Researcher: The target is a winged helix-turn-helix transcriptional regulator from Campylobacterales: MSEKLIRSCCEKGSVLDEVLASLPSYEQVNELAMILQALSDPTRLKIVLALQRYEMCVGEIANMLKASPSNTSHQLKILRMAKIVTYKKEAQMYFYRLASQKVKTLISDLIRMNNGK

The starting nanobody, numbered sequentially along its chain: QVQLVESGGGSVQAGGSLRLSCAASGSISRFNFMGWYRQAPGKQRELVAAIMSGGFTYYADFVKGRFTISRDNAKNTVYLQMNSLKPEDTAVYYCKAIKFGEDEDEEDYQYWGQGTQVTVSS

In silico complex, binder last:
Amino acid sequence: MSEKLIRSCCEKGSVLDEVLASLPSYEQVNELAMILQALSDPTRLKIVLALQRYEMCVGEIANMLKASPSNTSHQLKILRMAKIVTYKKEAQMYFYRLASQKVKTLISDLIRMNNGK
Amino acid sequence: QVQLVESGGGSVQAGGSLRLSCAASGSISRFNFMGWYRQAPGKQRELVAAIMSGGFTYYADFVKGRFTISRDNAKNTVYLQMNSLKPEDTAVYYCKAIKFGEDEDEEDYQYWGQGTQVTVSS
Repeated sequence: MSEKLIRSCCEKGSVLDEVLASLPSYEQVNELAMILQALSDPTRLKIVLALQRYEMCVGEIANMLKASPSNTSHQLKILRMAKIVTYKKEAQMYFYRLASQKVKTLISDLIRMNNGK
Repeated sequence: QVQLVESGGGSVQAGGSLRLSCAASGSISRFNFMGWYRQAPGKQRELVAAIMSGGFTYYADFVKGRFTISRDNAKNTVYLQMNSLKPEDTAVYYCKAIKFGEDEDEEDYQYWGQGTQVTVSS
């Protein structure tokens, strides 16, 4: 038996090796950070909350935000690059929506966290 | 399987009115998009009006306030009220409904009706 097991945060064989082996890749961590950054803005979060219920065109979203169509398109581009929103095209119409059911679930969980649910 | 059944077409004189209906049957209870296209002989099919599940409506420029689209979600039915009809409105009118896939990997499902003839005589 070793003379003494010293419990130290710097001791070799602590949880550090296990944690390092379990971390997502550098690229995965950066992707997660970009998603969080895209959602951290109140304007973009308002867009995401609206899209949770209905597909919306850029004009409708701009009206909701009381913003220009160009500013609104910029916000949507940030969300689309983070894979939070997507759009569907039919004829000359573009309709924005949340990109996946996983995104919808994430937003629902954030709402419940905020409301104590 | 989904089926779209149009009704309400027919012949009217210029200035008259018609009300088209398109009832969707089958396993899909709510479509993201429901709309009307038309095709005159020798022309390409063109969008006339559309309504989204959230109530957003679109009208082609040639409608100029003469048509009104609406939907009844409980009946899974879309309507096109056509007023002040012109001979240029003569065409086969087709109902289209789309269910978007839930994820990027899921296909959208698109359905067309068989069409209903609208004839407007001068």

Every structure and outcome here is a computer prediction, with no experimental measurement behind it.

The first step changes the binder's asparagine 32 to arginine, in CDR1. How does it fare?

Modeller: It ranks higher and becomes the best design so far. Asn32 lies against the target's Glu55 and hydrogen bonds to it. Arg32 bonds to the backbone of Glu55 and also reaches the target's Glu60 for a salt bridge. A long, positive side chain probably suits this acidic patch, although neighbouring contacts shift too.

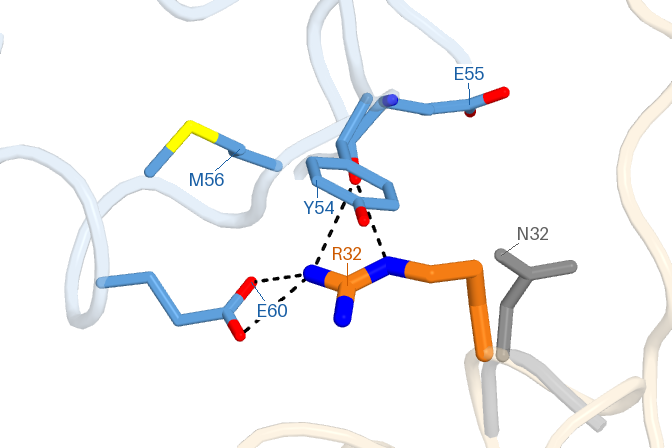
Asparagine 32 to arginine near the target's Glu55 and Glu60, with the old binder laid onto the new pose, the old side chain gray, the new one orange and target residues blue. These views use one predicted model apiece and draw its polar contacts as dashes; the description keeps to bonds found in a majority of the models.

Researcher: What about glutamate 102 to aspartate, in CDR3?

Modeller: The ranking is about the same, so Glu102 stays. Either residue hydrogen bonds to the target's Lys104 through backbone, a contact that shortening the side chain leaves intact.

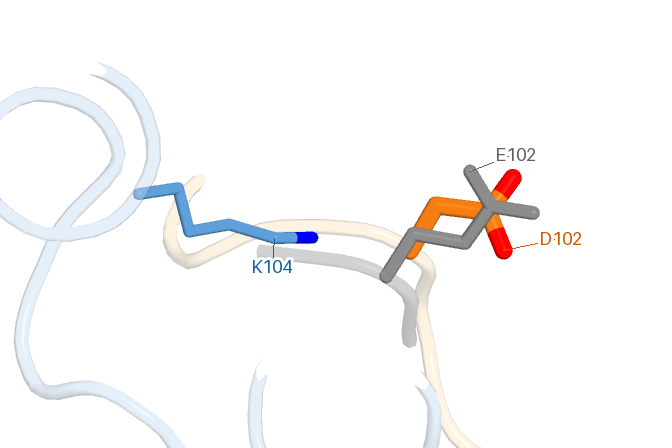
Glutamate 102 to aspartate beside the target's Lys104.

Researcher: And glutamate 102 to phenylalanine?

Modeller: Predicted binding is essentially unchanged, and the substitution is not kept. Phe102 retains the backbone bond to Lys104, adds one to the target's Arg97 and rests against its Arg53. Meanwhile the binder's Asp103 gains a salt bridge to Lys104 and its Asp108 loses one to Arg97. The rearrangement brings no net advantage.

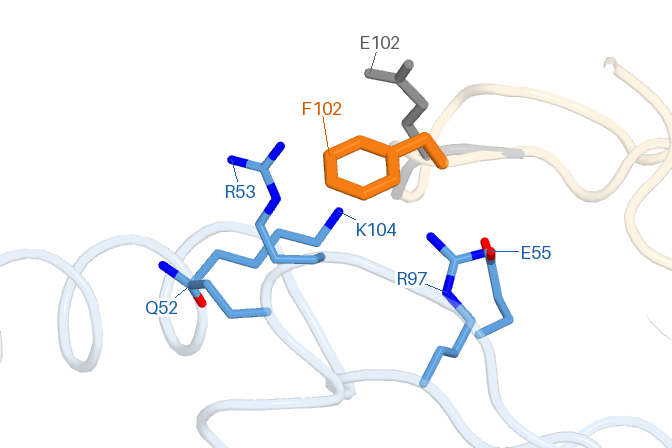
Glutamate 102 to phenylalanine, with the target's Arg53, Arg97 and Lys104.

Researcher: The next step combines phenylalanine 33 to valine, in CDR1, with isoleucine 98 to lysine, in CDR3.

Modeller: The pair is predicted to bind more weakly and is dropped. The Phe33 ring lies against the target's Glu90 and Phe95, which the shorter valine only grazes. Lys98 keeps the isoleucine's contact with Glu90 and adds a salt bridge to it. Lost ring packing may outweigh that gain, but the effects of the substitutions cannot be separated here.

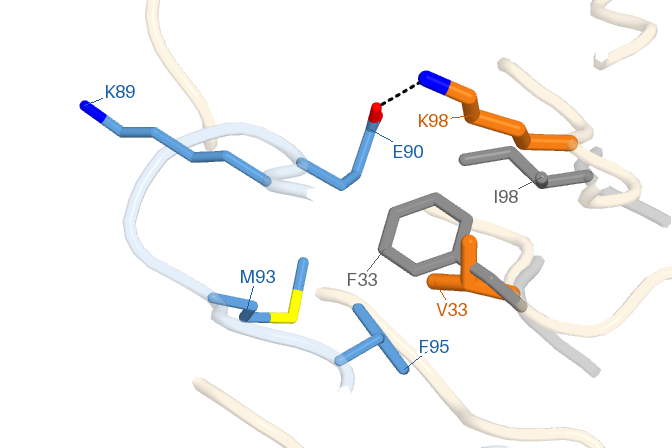
Phenylalanine 33 to valine and isoleucine 98 to lysine, with the target's Glu90, Met93 and Phe95.

Researcher: What does isoleucine 98 to threonine do by itself?

Modeller: It ranks worse, so Ile98 remains. Isoleucine presses against the target's Glu90, whereas the smaller, more polar threonine has no consistent contact with the target. Even a glutamate offers a stretch of hydrocarbon to lean on, and threonine is probably too short to use it.

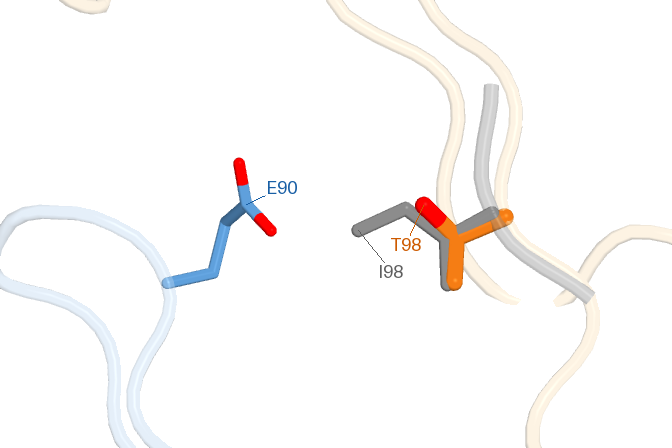
Isoleucine 98 to threonine near the target's Glu90.

Researcher: Back in the CDR3 loop, how about glutamate 102 to glycine?

Modeller: The rank hardly moves, and Glu102 stays. The backbone bond to the target's Lys104 survives with no side chain at all. Since aspartate, phenylalanine and glycine all fare alike, the side chain here appears to matter little.

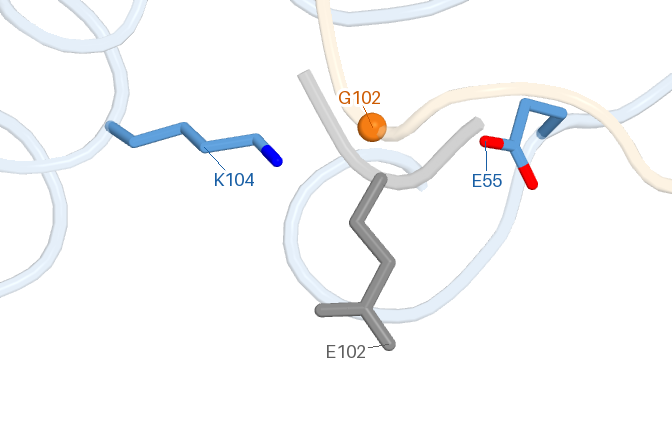
Glutamate 102 to glycine, with the target's Glu55 and Lys104.

Researcher: Now alanine 50 to proline, in CDR2, together with aspartate 108 to asparagine, in CDR3.

Modeller: This ranks far lower and is discarded. Beforehand, Ala50 just brushes the target's Met93, while Asp108 forms salt bridges with its Lys88 and Arg97, despite lying near the like-charged Glu55. Afterwards the binder cannot be placed reliably, so there are no new contacts to read. Proline could distort the binder's backbone and asparagine removes the charge, and either or both may be responsible.

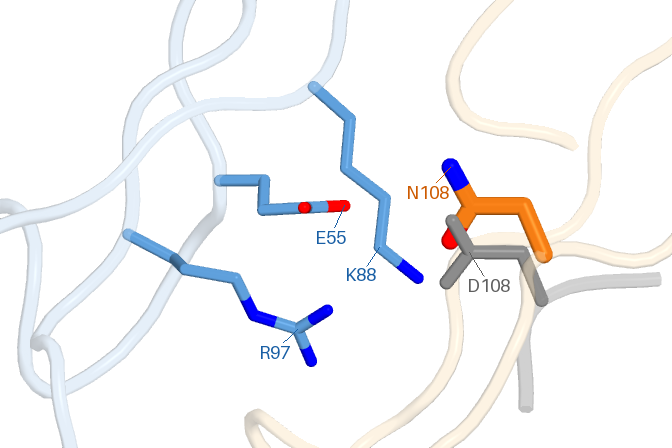
Aspartate 108 to asparagine, with the target's Glu55, Lys88 and Arg97.

Researcher: What happens with glycine 54 to serine plus phenylalanine 56 to tyrosine, both in CDR2?

Modeller: Together they are predicted to stabilize the complex, and both join Arg32 in the best design so far. Gly54 scarcely reaches the target's Glu60, but Ser54 hydrogen bonds to it. Tyr56 covers the target's Cys57, Gly59 and Glu60 as phenylalanine did. A hydroxyl is a good partner for a carboxylate, making the new bond a plausible explanation, though neither substitution is tested alone.

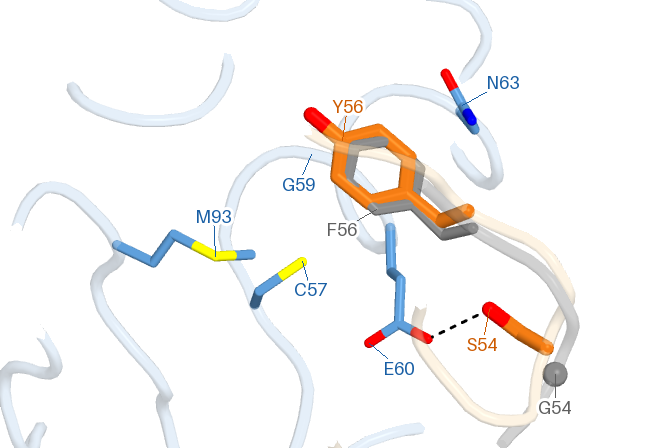
Glycine 54 to serine and phenylalanine 56 to tyrosine, with the target's Cys57, Gly59 and Glu60.

Researcher: In the same loop, methionine 52 to valine?

Modeller: It is predicted to bind more tightly and is carried forward. Met52 touches the target's Glu60 and Phe95, while Val52 touches only Phe95. The gains appear at the binder's Arg32, which now lies against Glu55 and Phe95 and adds a salt bridge to Glu55. Valine may let that arginine settle better, even though some contacts elsewhere go, including the binder's Glu102 bond to Lys104.

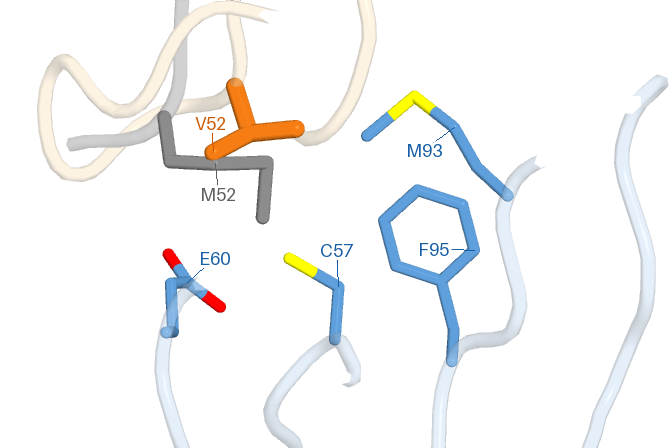
Methionine 52 to valine, with the target's Glu60 and Phe95.

Researcher: How does tyrosine 56 to proline compare?

Modeller: It ranks much worse, and Tyr56 is retained. The tyrosine spreads across the target's Cys57, Gly59, Glu60 and Met93, whereas proline meets only Cys57 and Glu60. The loss of a broad aromatic face is a likely cause, and proline's rigid backbone may also bend CDR2 unfavorably.

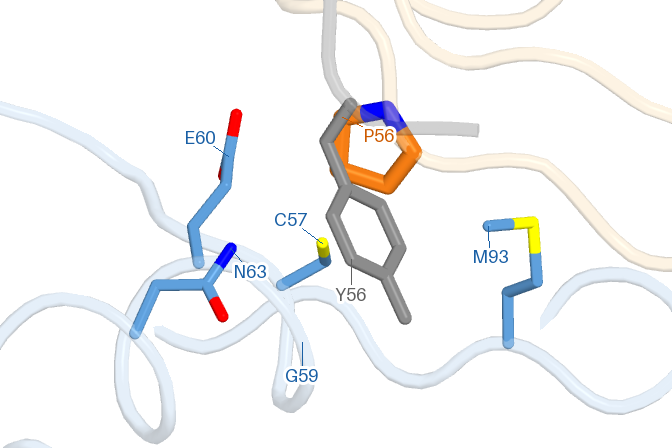
Tyrosine 56 to proline, with the target's Cys57, Gly59, Glu60 and Met93.

Researcher: And serine 54 to aspartate?

Modeller: That is predicted to diminish binding sharply, so the serine stays. Its hydrogen bond to the target's Glu60 gives way to a negative charge beside that same glutamate, and the binder's Arg32 no longer rests against Glu55. Repulsion between the carboxylates is the likely reason.

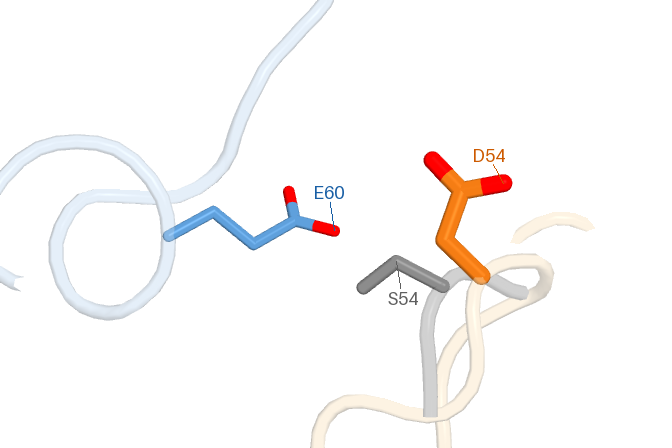
Serine 54 to aspartate next to the target's Glu60.

Researcher: What about valine 52 to arginine?

Modeller: The two designs rank about level, and Val52 is kept. Arg52 preserves the contact with the target's Phe95, forms salt bridges with Glu55 and Glu60, and bonds to the Glu55 backbone. However, the binder's Arg32 loses its packing against Glu55 and Phe95. The arginines may be competing for the same patch, so that one gains what the other gives up.

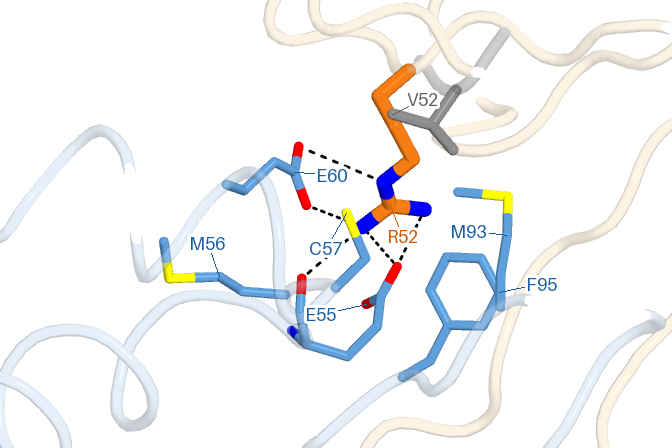
Valine 52 to arginine, with the target's Glu55, Glu60 and Phe95.

Researcher: The next step is phenylalanine 100 to aspartate, in CDR3.

Modeller: Predicted binding weakens, and the substitution is dropped. Phe100 lies against the target's Lys88 and Phe95. Asp100 gives up that packing and puts a negative charge near the target's Glu55, while the binder's Arg32 loses its Glu60 salt bridge and its bond to the Glu55 backbone. Lost nonpolar contact and repulsion probably both contribute.

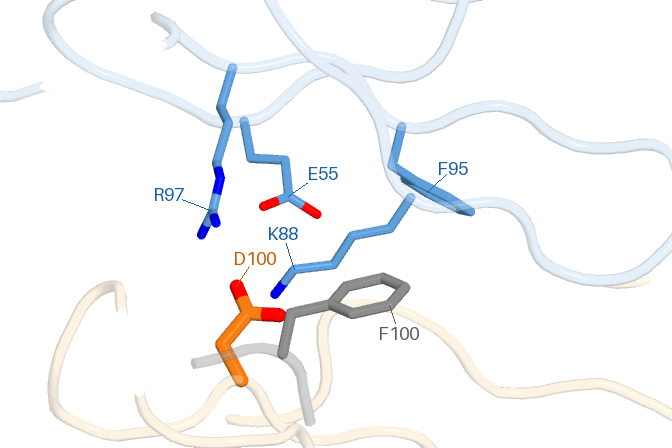
Phenylalanine 100 to aspartate, with the target's Glu55, Lys88 and Phe95.

Researcher: Returning to CDR2, what does serine 54 to arginine do?

Modeller: It makes no clear difference to the rank, so Ser54 remains. Arg54 replaces the hydrogen bond to the target's Glu60 with a salt bridge and bonds to the Glu55 backbone, but the binder's Arg32 loses its own bond to that backbone. This looks like another exchange. Serine and arginine can both donate hydrogen bonds to Glu60, which may explain why they are tolerated and aspartate is not.

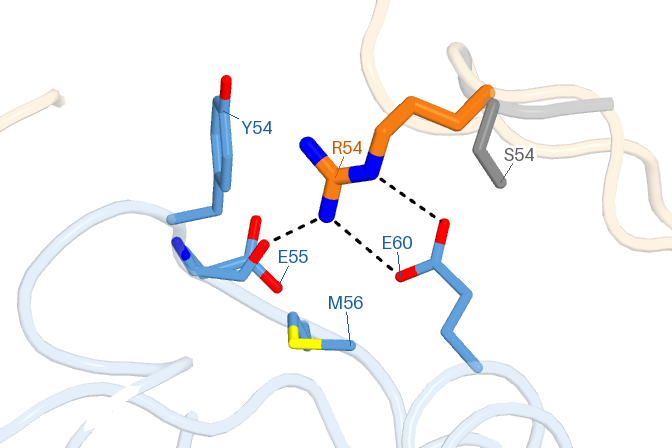
Serine 54 to arginine, with the target's Glu55 and Glu60.

Researcher: And the binder's glutamate 104 to threonine, in CDR3?

Modeller: The design ranks much as before, and the glutamate stays. It only skims the target's Ala99, Ser100 and Gln101, and threonine is similarly loose near Thr86, Arg97 and Ala99. Neither side chain seems engaged enough to matter.

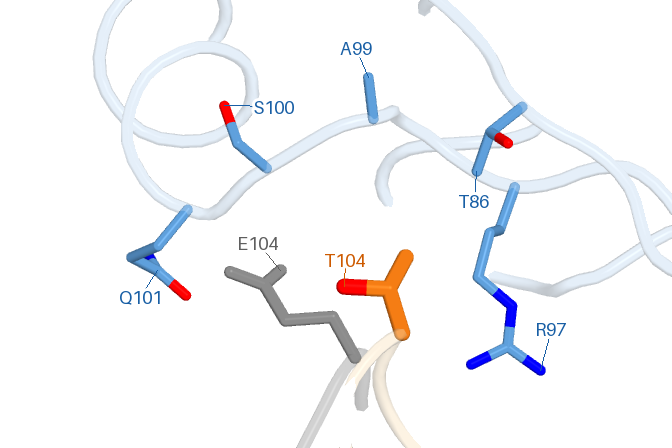
Glutamate 104 to threonine, with the target's Thr86, Arg97, Ala99, Ser100 and Gln101.

Researcher: Next door, aspartate 103 to proline?

Modeller: It ranks lower and is not adopted. Asp103 makes only glancing contact with the target's Arg97. Pro103 sits against the target's Lys104, and the binder's Glu102 gains a salt bridge to that lysine, so the contacts do not explain the decline. Proline might restrict the loop's shape.

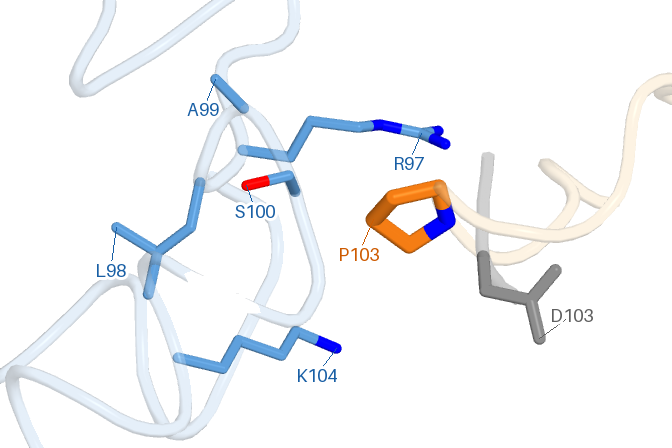
Aspartate 103 to proline, with the target's Arg97 and Lys104.

Researcher: What about arginine 32 to leucine?

Modeller: This is predicted to destabilize the complex, so Arg32 stays. Leucine keeps the contact with the target's Phe95 but loses the salt bridges to Glu55 and Glu60, along with the packing and backbone bond at Glu55. With both asparagine and leucine ranking below arginine, the position seems to need reach and positive charge.

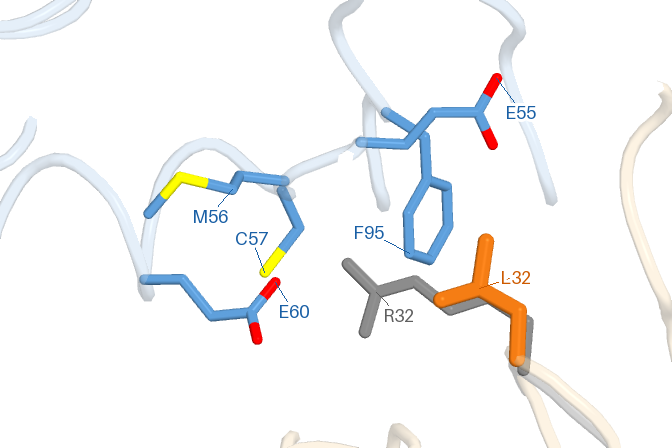
Arginine 32 to leucine, with the target's Glu55, Glu60 and Phe95.

Researcher: And its neighbour, phenylalanine 33 to leucine?

Modeller: The leucine version ranks worse and is set aside. It still meets the target's Glu90 and Phe95 but loses Met93. The binder's framework Tyr37 also loses its hydrogen bond to Glu90, and Arg32 comes away from Phe95. Other contacts form, but the larger, flat ring apparently fits these target strands better, consistent with the earlier step containing valine.

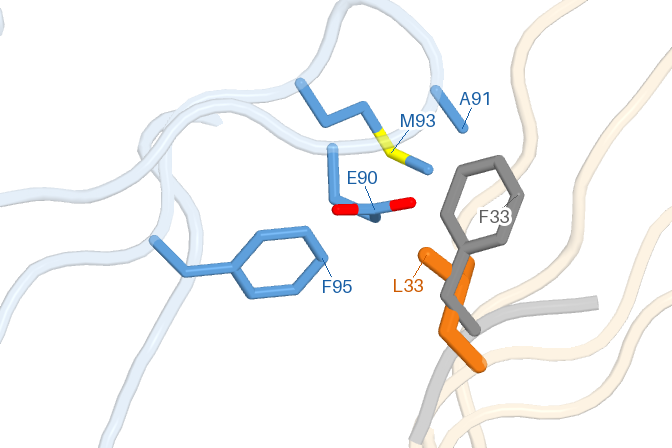
Phenylalanine 33 to leucine, with the target's Glu90, Met93 and Phe95.

Researcher: How does alanine 50 to tyrosine fare?

Modeller: It ranks far worse, and Ala50 is retained. The alanine's light contact with the target's Met93 gives way to a complex with no dependable predicted arrangement. There may be no room for a large ring here, though without a trustworthy structure that remains a guess.

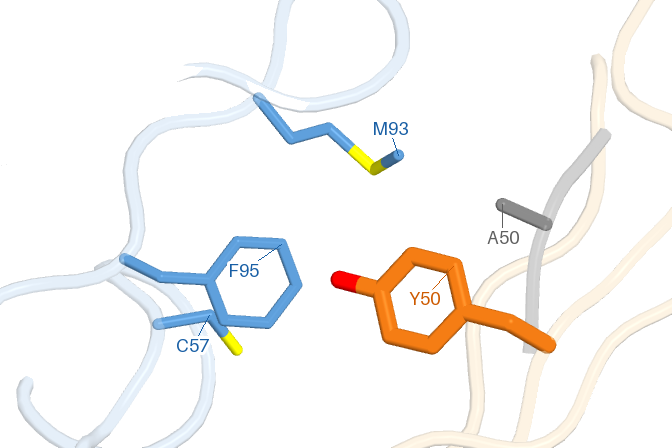
Alanine 50 to tyrosine, with the target's Cys57, Met93 and Phe95.

Researcher: Which design comes out best overall?

Modeller: The one carrying asparagine 32 to arginine, methionine 52 to valine, glycine 54 to serine and phenylalanine 56 to tyrosine. It ranks far higher than the start, and its interface is predicted with confidence.

Its sequence is: QVQLVESGGGSVQAGGSLRLSCAASGSISRFRFMGWYRQAPGKQRELVAAIVSSGYTYYADFVKGRFTISRDNAKNTVYLQMNSLKPEDTAVYYCKAIKFGEDEDEEDYQYWGQGTQVTVSS

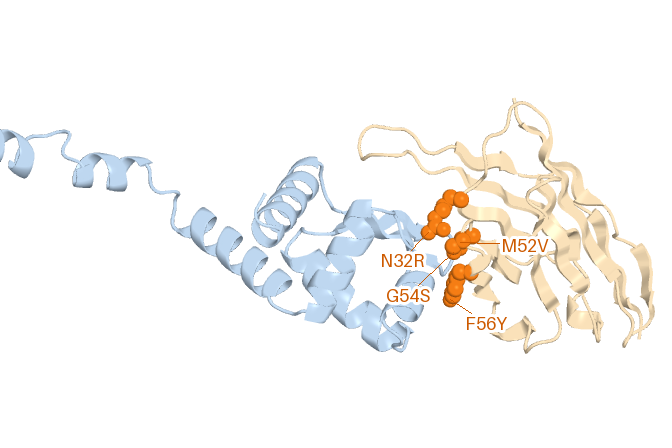
The final complex, with the target pale blue, the binder pale orange and the side chains that differ from the start as orange spheres.

Researcher: So what does this target want from a binder?

Modeller: At the target's acidic Glu55 and Glu60, the predictions favor arginine at binder position 32 and a hydrogen bond donor such as serine at 54. Further arginines at 52 or 54 add no net benefit, and valine suffices at 52.

They also favor aromatic rings at binder positions 33, 56 and 100, covering the target's Met93, Phe95 and the surface around Cys57, with isoleucine at 98 against Glu90. The binder's Tyr37 and Lys96 also engage Glu90, its Gly101 bonds to Arg97 through backbone, and its Asp108 pairs with Lys88, although none of these is tested alone. Binder positions 102 and 104 tolerate the substitutions tried.

The predictions argue against negative charge at binder positions 54 and 100, smaller side chains at 33 and 98, proline at 56 or 103, and replacing the small alanine at 50 with a bulky ring.